The target was a protein from Oceanospirillales containing a domain of the high potential iron-sulfur protein family, and the sequence used may represent only that domain.

Target sequence: MQSRRDFLKKTAIGASLIPLATVSLADDKVVSVDEPMAKNFGYILNAADAKGEEKYQAGQKCENCVLYVEGNKGCNLFQGRQVNPEGWCRAWALKPGTTL

The binder was a nanobody, numbered here sequentially along its chain and not by an antibody scheme.

Starting nanobody: QVQLVESGGGLVQAGGSLRLSCAASGSSFKTILVGWYRQAPGKQRDFLAVIVRTGLTSYADSVKGRFTISRDNAKNTAYLQMNSLKVEDTAVYYCAALIYSRTLRQYWGQGTQVTVSS

Modelled complex:
């Protein structure tokens, strides 16, 4: 059966408390600055805090990066998991066909 | 069209080394990022290493220190050097790449078997 977790907890209103309280989809879907890959690439939530980084130039942010996925705030470096659109990391490269 | 071609898999004794290659072929493209993954029977595909076009890398803890990813942008090829191989490294190894030509697209290789014998 289906578990209580039936249908991926996508249901749930009323009596189905499990999808809201138990499944931390935000944790699975959102990149943490503390995880190893994020640390290795220097991922930070606010690009303005990247001033000490050698490769950083003002205007660079996840939202204008070639790796950014429009529509769901995803990043291809992190396999589509969400990043902060105002964030930055050392893998940043300008999305082709755009300007800062 | 871009194709990824993997090579270098095979049988090796524990403690040995193998070098895998992932070559992207086609014209007028840039390889933005290449990753290596592996999948043992009955298990999920596990991330191993990634390298971006600028040369920055990241590794899974299980292979850090033993595996090294590198790339040659002129040849559009990425490499995974695997040293100190263990029986638990036995798996099908896959490369994946994000490649820009007119759009950014994800490609996967078909996989190459690595078998480590004791």

The site on the target combined helical residues (P36, M37, N40 and F41) with loop residues (V66, L67, N76, L77, Q79, R90, A91, K95 and P96). At the start, the nanobody's CDR2 gathered V50, V52, L56 and S58 around target F41, while its framework residue F47 lay against target M37. From CDR3, L98 and Y100 reached target N76 and P96, respectively.

All structures and changes in binding described here were predicted by computation, and none was measured. Each design was made from the best design so far and compared with it.

## Design 1: S58M+Y100F

In the nanobody's CDR2, S58 hydrogen-bonded to target N40 and rested against F41, while Y100 in CDR3 lay against target P96. With both replaced, predicted affinity decreased. The model could not place the nanobody reliably, so the new contacts were unknown. Each replacement removed a hydroxyl group, and methionine also added bulk, but this design could not separate their effects. The starting nanobody was kept.

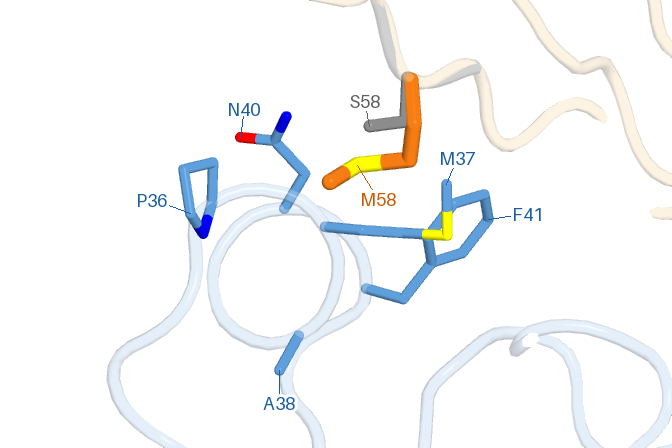
S58M, overlaid on the earlier design's pose near target P36, M37, A38, N40 and F41, with the old side chain gray, the new one orange and target residues blue. Only one of the repeated predictions is pictured each time, with dashes for its possible hydrogen bonds; only those that persist from model to model count as bonds in the text.

## Design 2: Q106K

Q106, in CDR3, had no consistent contact with the target. Lysine here made computed binding go up sharply, and Q106K was carried forward.

The lysine itself only grazed target N76, but the whole nanobody shifted. Its I32 now met target V66, F47 reached Q79 and S58 reached M37, while V52 left A91. The gain probably came from this reseating more than from any direct contact by the lysine.

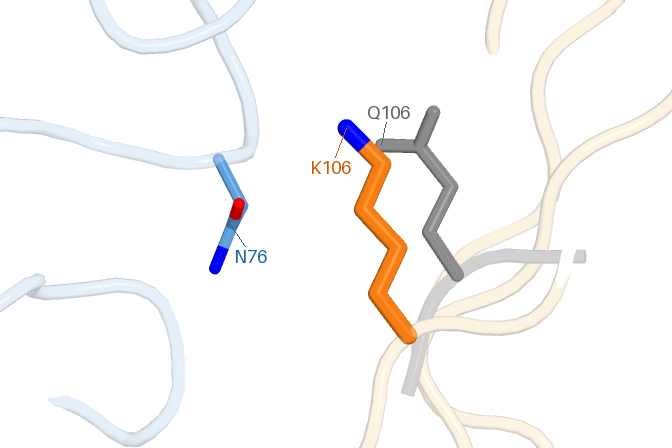
Q106K beside target N76.

## Design 3: L33N

In the shifted pose, L33 of CDR1 nestled against target L67 and L77. The asparagine variant was expected to be a much weaker binder and was set aside. No dependable pose emerged. Asparagine is close to leucine in size but polar, and the target's leucines probably offered its amide nothing to make up for lost water.

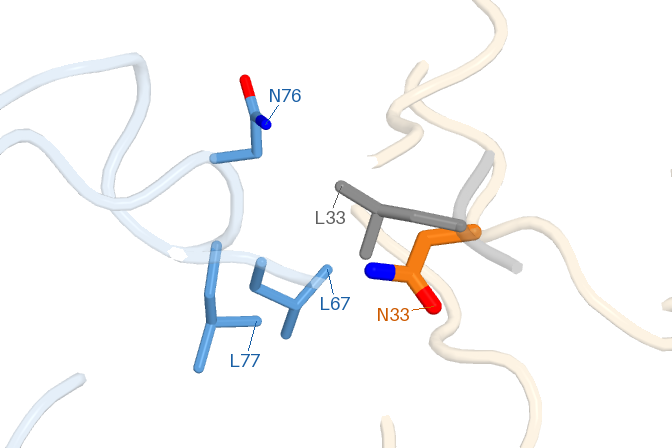
L33N, overlaid on the earlier design's pose, with target L67, N76 and L77.

## Design 4: T57S+L104I

T57 in CDR2 made a backbone hydrogen bond to target N40, and L104 in CDR3 leaned on target V66. Predicted affinity increased with this pair of replacements, and both joined Q106K in the best design so far.

S57 kept the backbone bond, I104 brushed target V66, K95 and P96, and the nanobody's V52 regained target A91. These modest changes may have let the loops settle better, though neither replacement could be credited on its own.

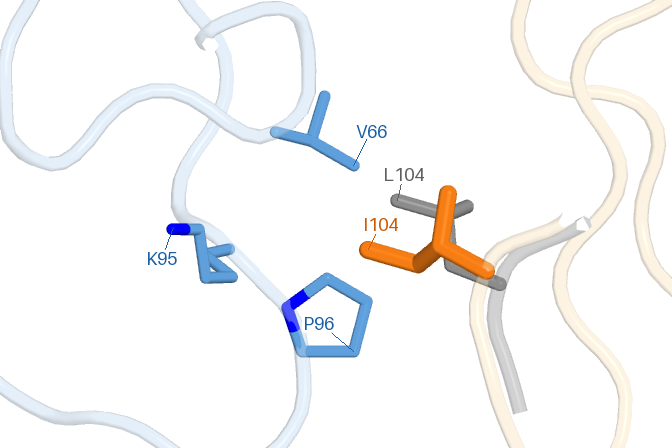
L104I with target V66, K95 and P96, the old binder overlaid on the new pose.

## Design 5: L33N

The nanobody's L33 now touched target N76 as well as L67 and L77. When asparagine was tried in this background, computed binding again fell steeply, so leucine stayed. Once more the pose was uncertain. The same result in two backgrounds strengthened the inference that this patch needed a nonpolar partner.

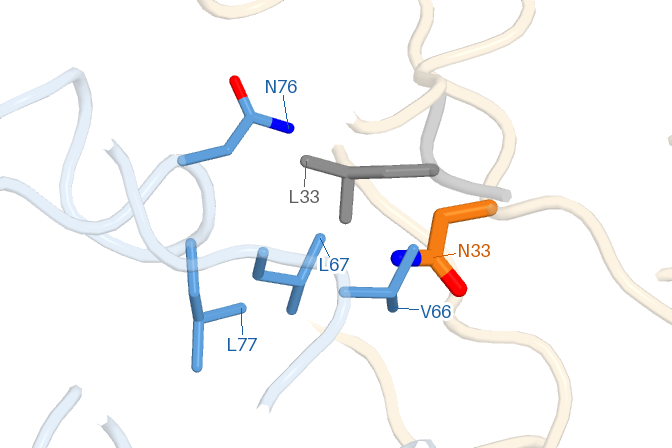
L33N among target V66, L67, N76 and L77.

## Design 6: S57V

S57 in CDR2 held target N40 through a backbone hydrogen bond. Valine caused a large decrease in predicted affinity and was not kept.

V57 made no lasting contact with the target, and the nanobody's L33 lost target N76. A side chain can affect a backbone bond by changing the local conformation, and valine's branching may have done so. Branching alone was not a full explanation, however, since the similarly shaped threonine had supported the bond.

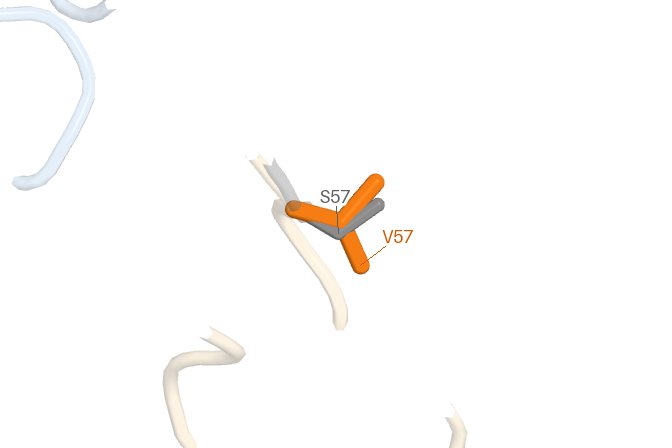
S57V, with the old binder overlaid on the new pose and no target residue near enough to draw.

## Design 7: S57M

The same serine, with its backbone bond to target N40, was next replaced by methionine. Computed binding stayed about level, and serine was retained.

M57 just skimmed target F41. The backbone bond disappeared, as did the contact between nanobody L33 and target N76. Valine had lost these same interactions, so their loss could not by itself account for its large penalty. The contacts left that difference unexplained.

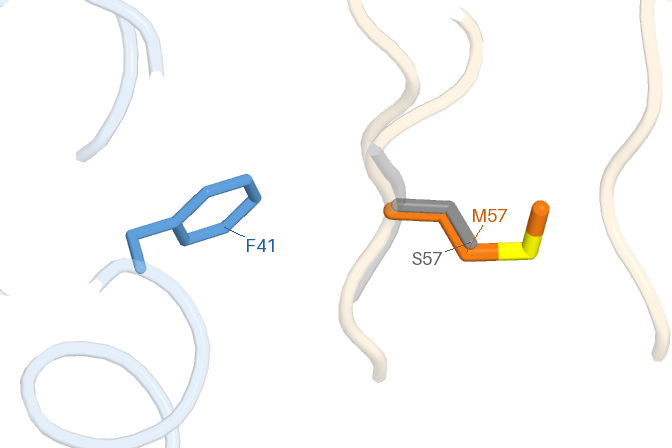
S57M next to target F41.

## Design 8: L33I

L33 in CDR1, lying against target L67, N76 and L77, was exchanged for its isomer isoleucine. This design was expected to be a weaker binder and was dropped.

I33 kept target L67 and N76 but no longer reached L77. In CDR2, V50 also lost target F41 and V52 lost A91. Preserving nonpolar character appeared to soften the penalty seen with asparagine, but moving the branch closer to the backbone probably spoiled the fit.

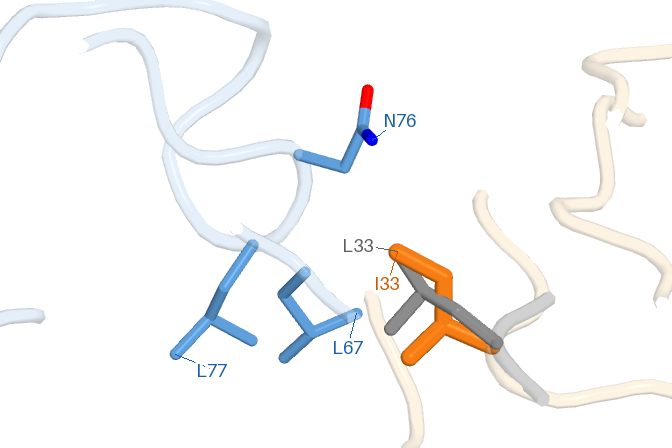
L33I with target L67, N76 and L77.

## Design 9: Y100F

The ring of Y100 in CDR3 rested on target P96. Removing its hydroxyl left predicted affinity essentially unchanged, and tyrosine remained in place.

F100 sat against P96 too, suggesting that the ring supplied the useful contact, as aromatic rings often do with proline. This pointed to S58M as the likelier cause of the decrease in design 1, although the background had changed since then.

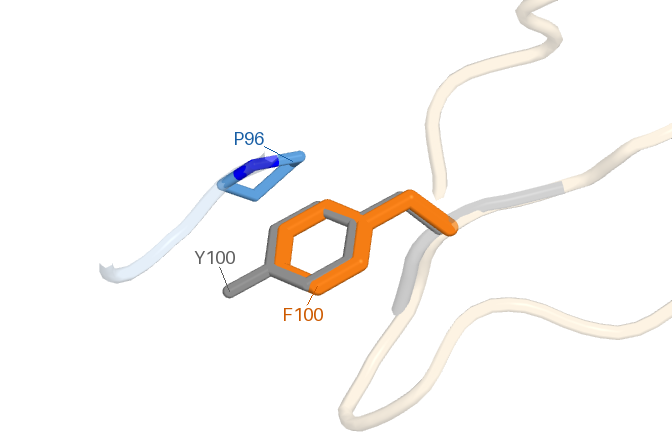
Y100F against target P96.

## Design 10: L56N

L56 in CDR2 lay against target F41 and R90. With asparagine in its place, computed binding went down sharply, and the replacement was discarded.

N56 still touched F41 but lost R90, and nanobody L33 lost target N76. Leucine could cover both an aromatic ring and the hydrocarbon portion of an arginine. A polar amide was probably a poor substitute, even near a charged residue.

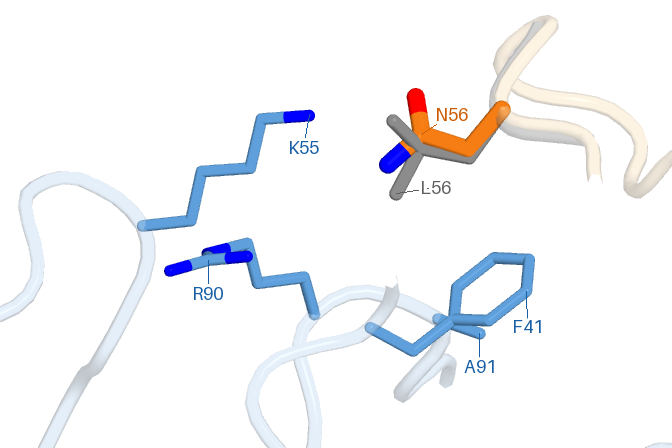
L56N with target F41, K55, R90 and A91.

## Design 11: V50G

V50 in CDR2 touched both F41 on the target's helix and L77 in its loop region. Predicted affinity decreased greatly with glycine, so valine was kept.

G50 had no stable contact with the target. Removing the side chain probably left a gap between these hydrophobic residues, and glycine's flexibility may also have loosened the nanobody's strand.

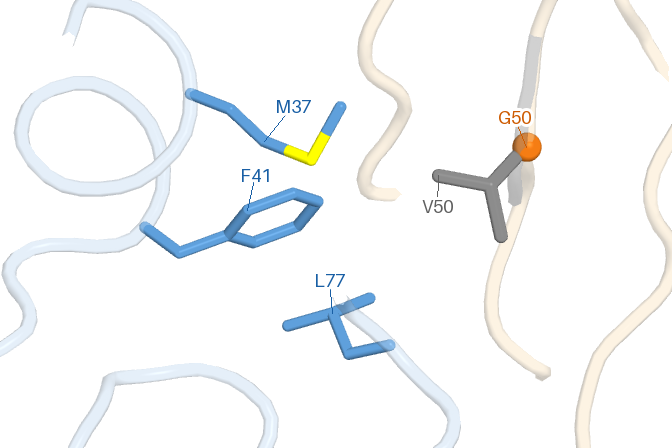
V50G near target M37, F41 and L77.

## Design 12: I104D

I104 in CDR3 made only light contact with target V66, K95 and P96. The aspartate design was expected to be a far weaker binder and was not carried forward.

D104 held no steady contact, even with the positively charged K95. Elsewhere, nanobody I32 gained target L67 and nanobody Y37 hydrogen-bonded to target Q79, but these did not compensate. A carboxylate was probably unwelcome beside valine and proline, so even a lightly touching position could be sensitive to chemistry.

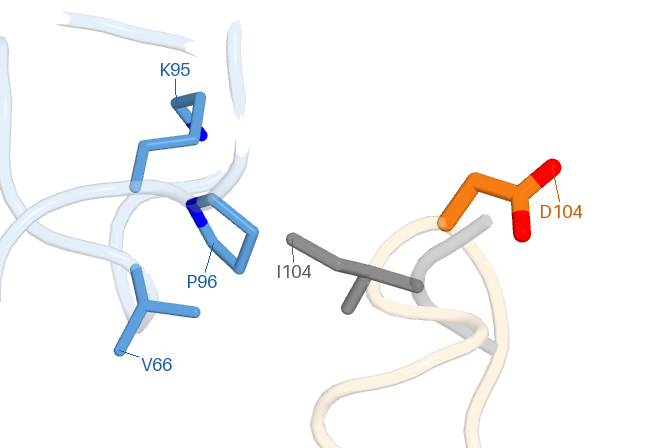
I104D with target V66, K95 and P96.

## Design 13: L56I

Nanobody L56, the partner of target F41 and R90, was changed to isoleucine. Computed binding went down, and leucine stayed.

I56 touched the same target residues, so the contacts did not explain the decrease. As at position 33, isoleucine cost less than asparagine, which suggested that nonpolar character mattered most and that leucine's shape added a closer fit.

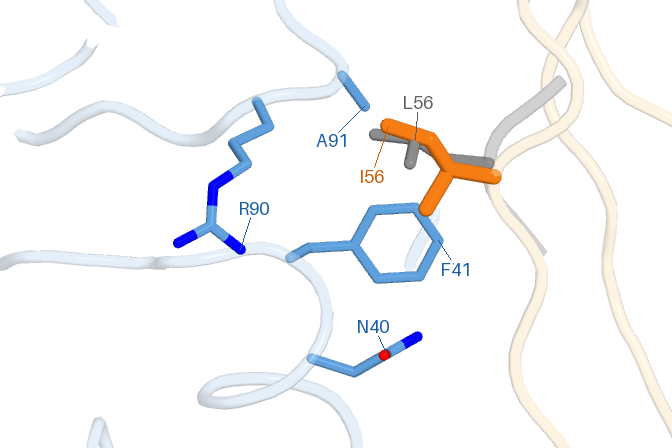
L56I among target N40, F41, R90 and A91.

## Design 14: V50L

The nanobody's V50, set against target F41 and L77, was enlarged to leucine. Predicted affinity decreased, and the design was set aside.

L50 kept both partners, and a hydrogen bond appeared between nanobody Y37 and target Q79. Nothing in these contacts accounted for the loss, though the larger side chain may have crowded the space. Taken with the glycine result, this suggested a site sized for valine.

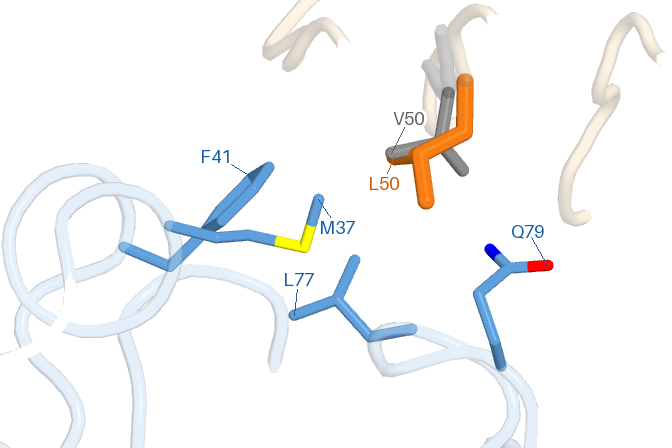
V50L with target M37, F41, L77 and Q79.

## Design 15: S58D

S58 in CDR2 now rested against target M37 and F41, without the hydrogen bond to N40 that it had made at the start. With aspartate, the nanobody was expected to be a stronger binder, and this became the best design so far.

D58 retained M37 and F41 while also touching N40 and hydrogen-bonding to it. Aspartate reaches slightly farther than serine, and its carboxylate is a good acceptor for an asparagine's amide, which probably explained the gain.

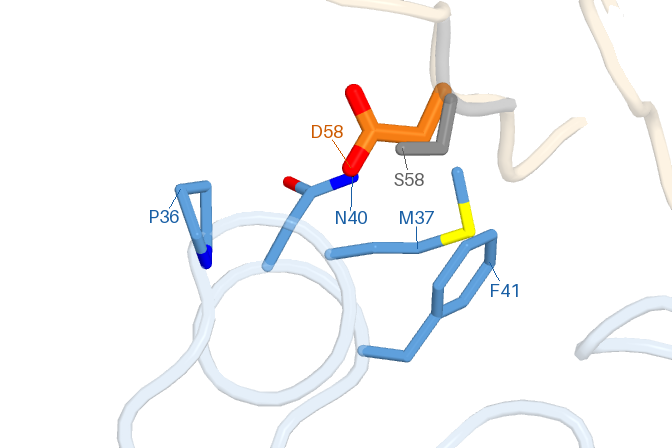
S58D with target P36, M37, N40 and F41.

## Design 16: S57F

Next to the new aspartate, nanobody S57 still made its backbone bond to target N40. Phenylalanine produced no clear change in computed binding, so serine was retained.

F57 preserved the bond, and the neighboring L56 gained target A91. The large ring found no close partner of its own and probably pointed away from the interface. Bulk was therefore an unlikely reason for valine's earlier penalty.

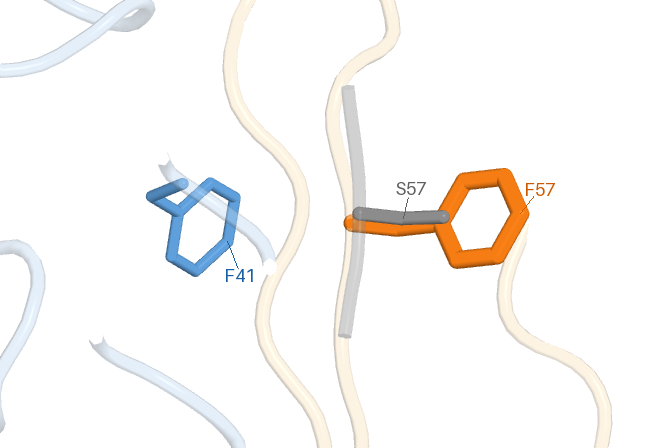
S57F near target F41.

## Design 17: D58N

Nanobody D58 touched target M37, N40 and F41 and hydrogen-bonded to N40. On replacement with asparagine, its neutral counterpart, predicted affinity decreased, and aspartate was kept.

N58 touched the same residues but lacked the hydrogen bond, and nanobody L33 lost target N76. Because the two side chains are nearly identical in shape, the comparison suggested that aspartate's advantage lay in its carboxylate and the bond it accepted.

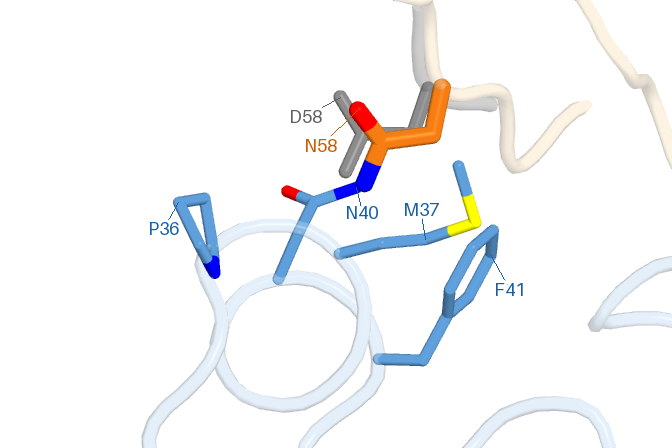
D58N with target P36, M37, N40 and F41.

## What the predictions favored

The best design overall was design 15, carrying T57S+S58D+L104I+Q106K. It was expected to be a much stronger binder than the starting nanobody, and its interface was modelled with confidence.

Final nanobody: QVQLVESGGGLVQAGGSLRLSCAASGSSFKTILVGWYRQAPGKQRDFLAVIVRTGLSDYADSVKGRFTISRDNAKNTAYLQMNSLKVEDTAVYYCAALIYSRTIRKYWGQGTQVTVSS

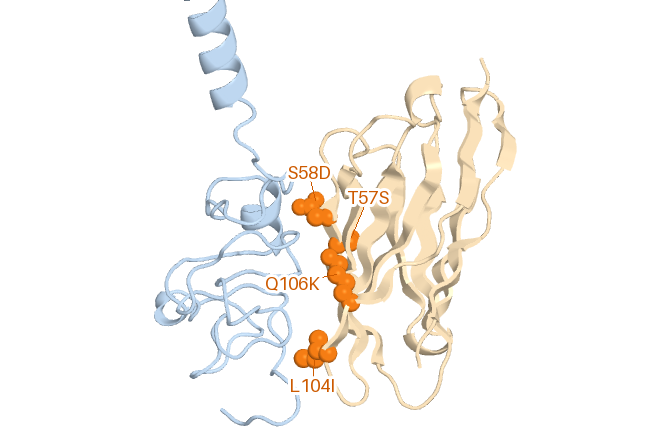
The whole final complex, with the target pale blue, the binder pale orange and the side chains that differ from the start as orange spheres.

The predictions favored a closely fitted nonpolar surface over target F41, L67 and L77. On the nanobody, this meant leucine at 33, valine at 50 and leucine at 56, which also covered target R90. Nanobody I32, F47, V52 and L98 completed that surface, though they were never varied.

Around this core, the predictions favored aspartate at nanobody position 58 to hydrogen-bond with target N40, either tyrosine or phenylalanine at 100 against target P96, and a nonpolar side chain at 104 beside target V66. Lysine at 106 gave the largest predicted gain, apparently by changing how the nanobody sat. Position 57 accepted serine, methionine or phenylalanine.

The replacements to avoid, because they greatly lowered predicted affinity, were asparagine at 33 or 56, glycine at 50, valine at 57 and aspartate at 104. Even isoleucine at 33 or 56, leucine at 50 and asparagine at 58 carried a computed cost, suggesting that this target needed the shape and chemistry of each core side chain to match together.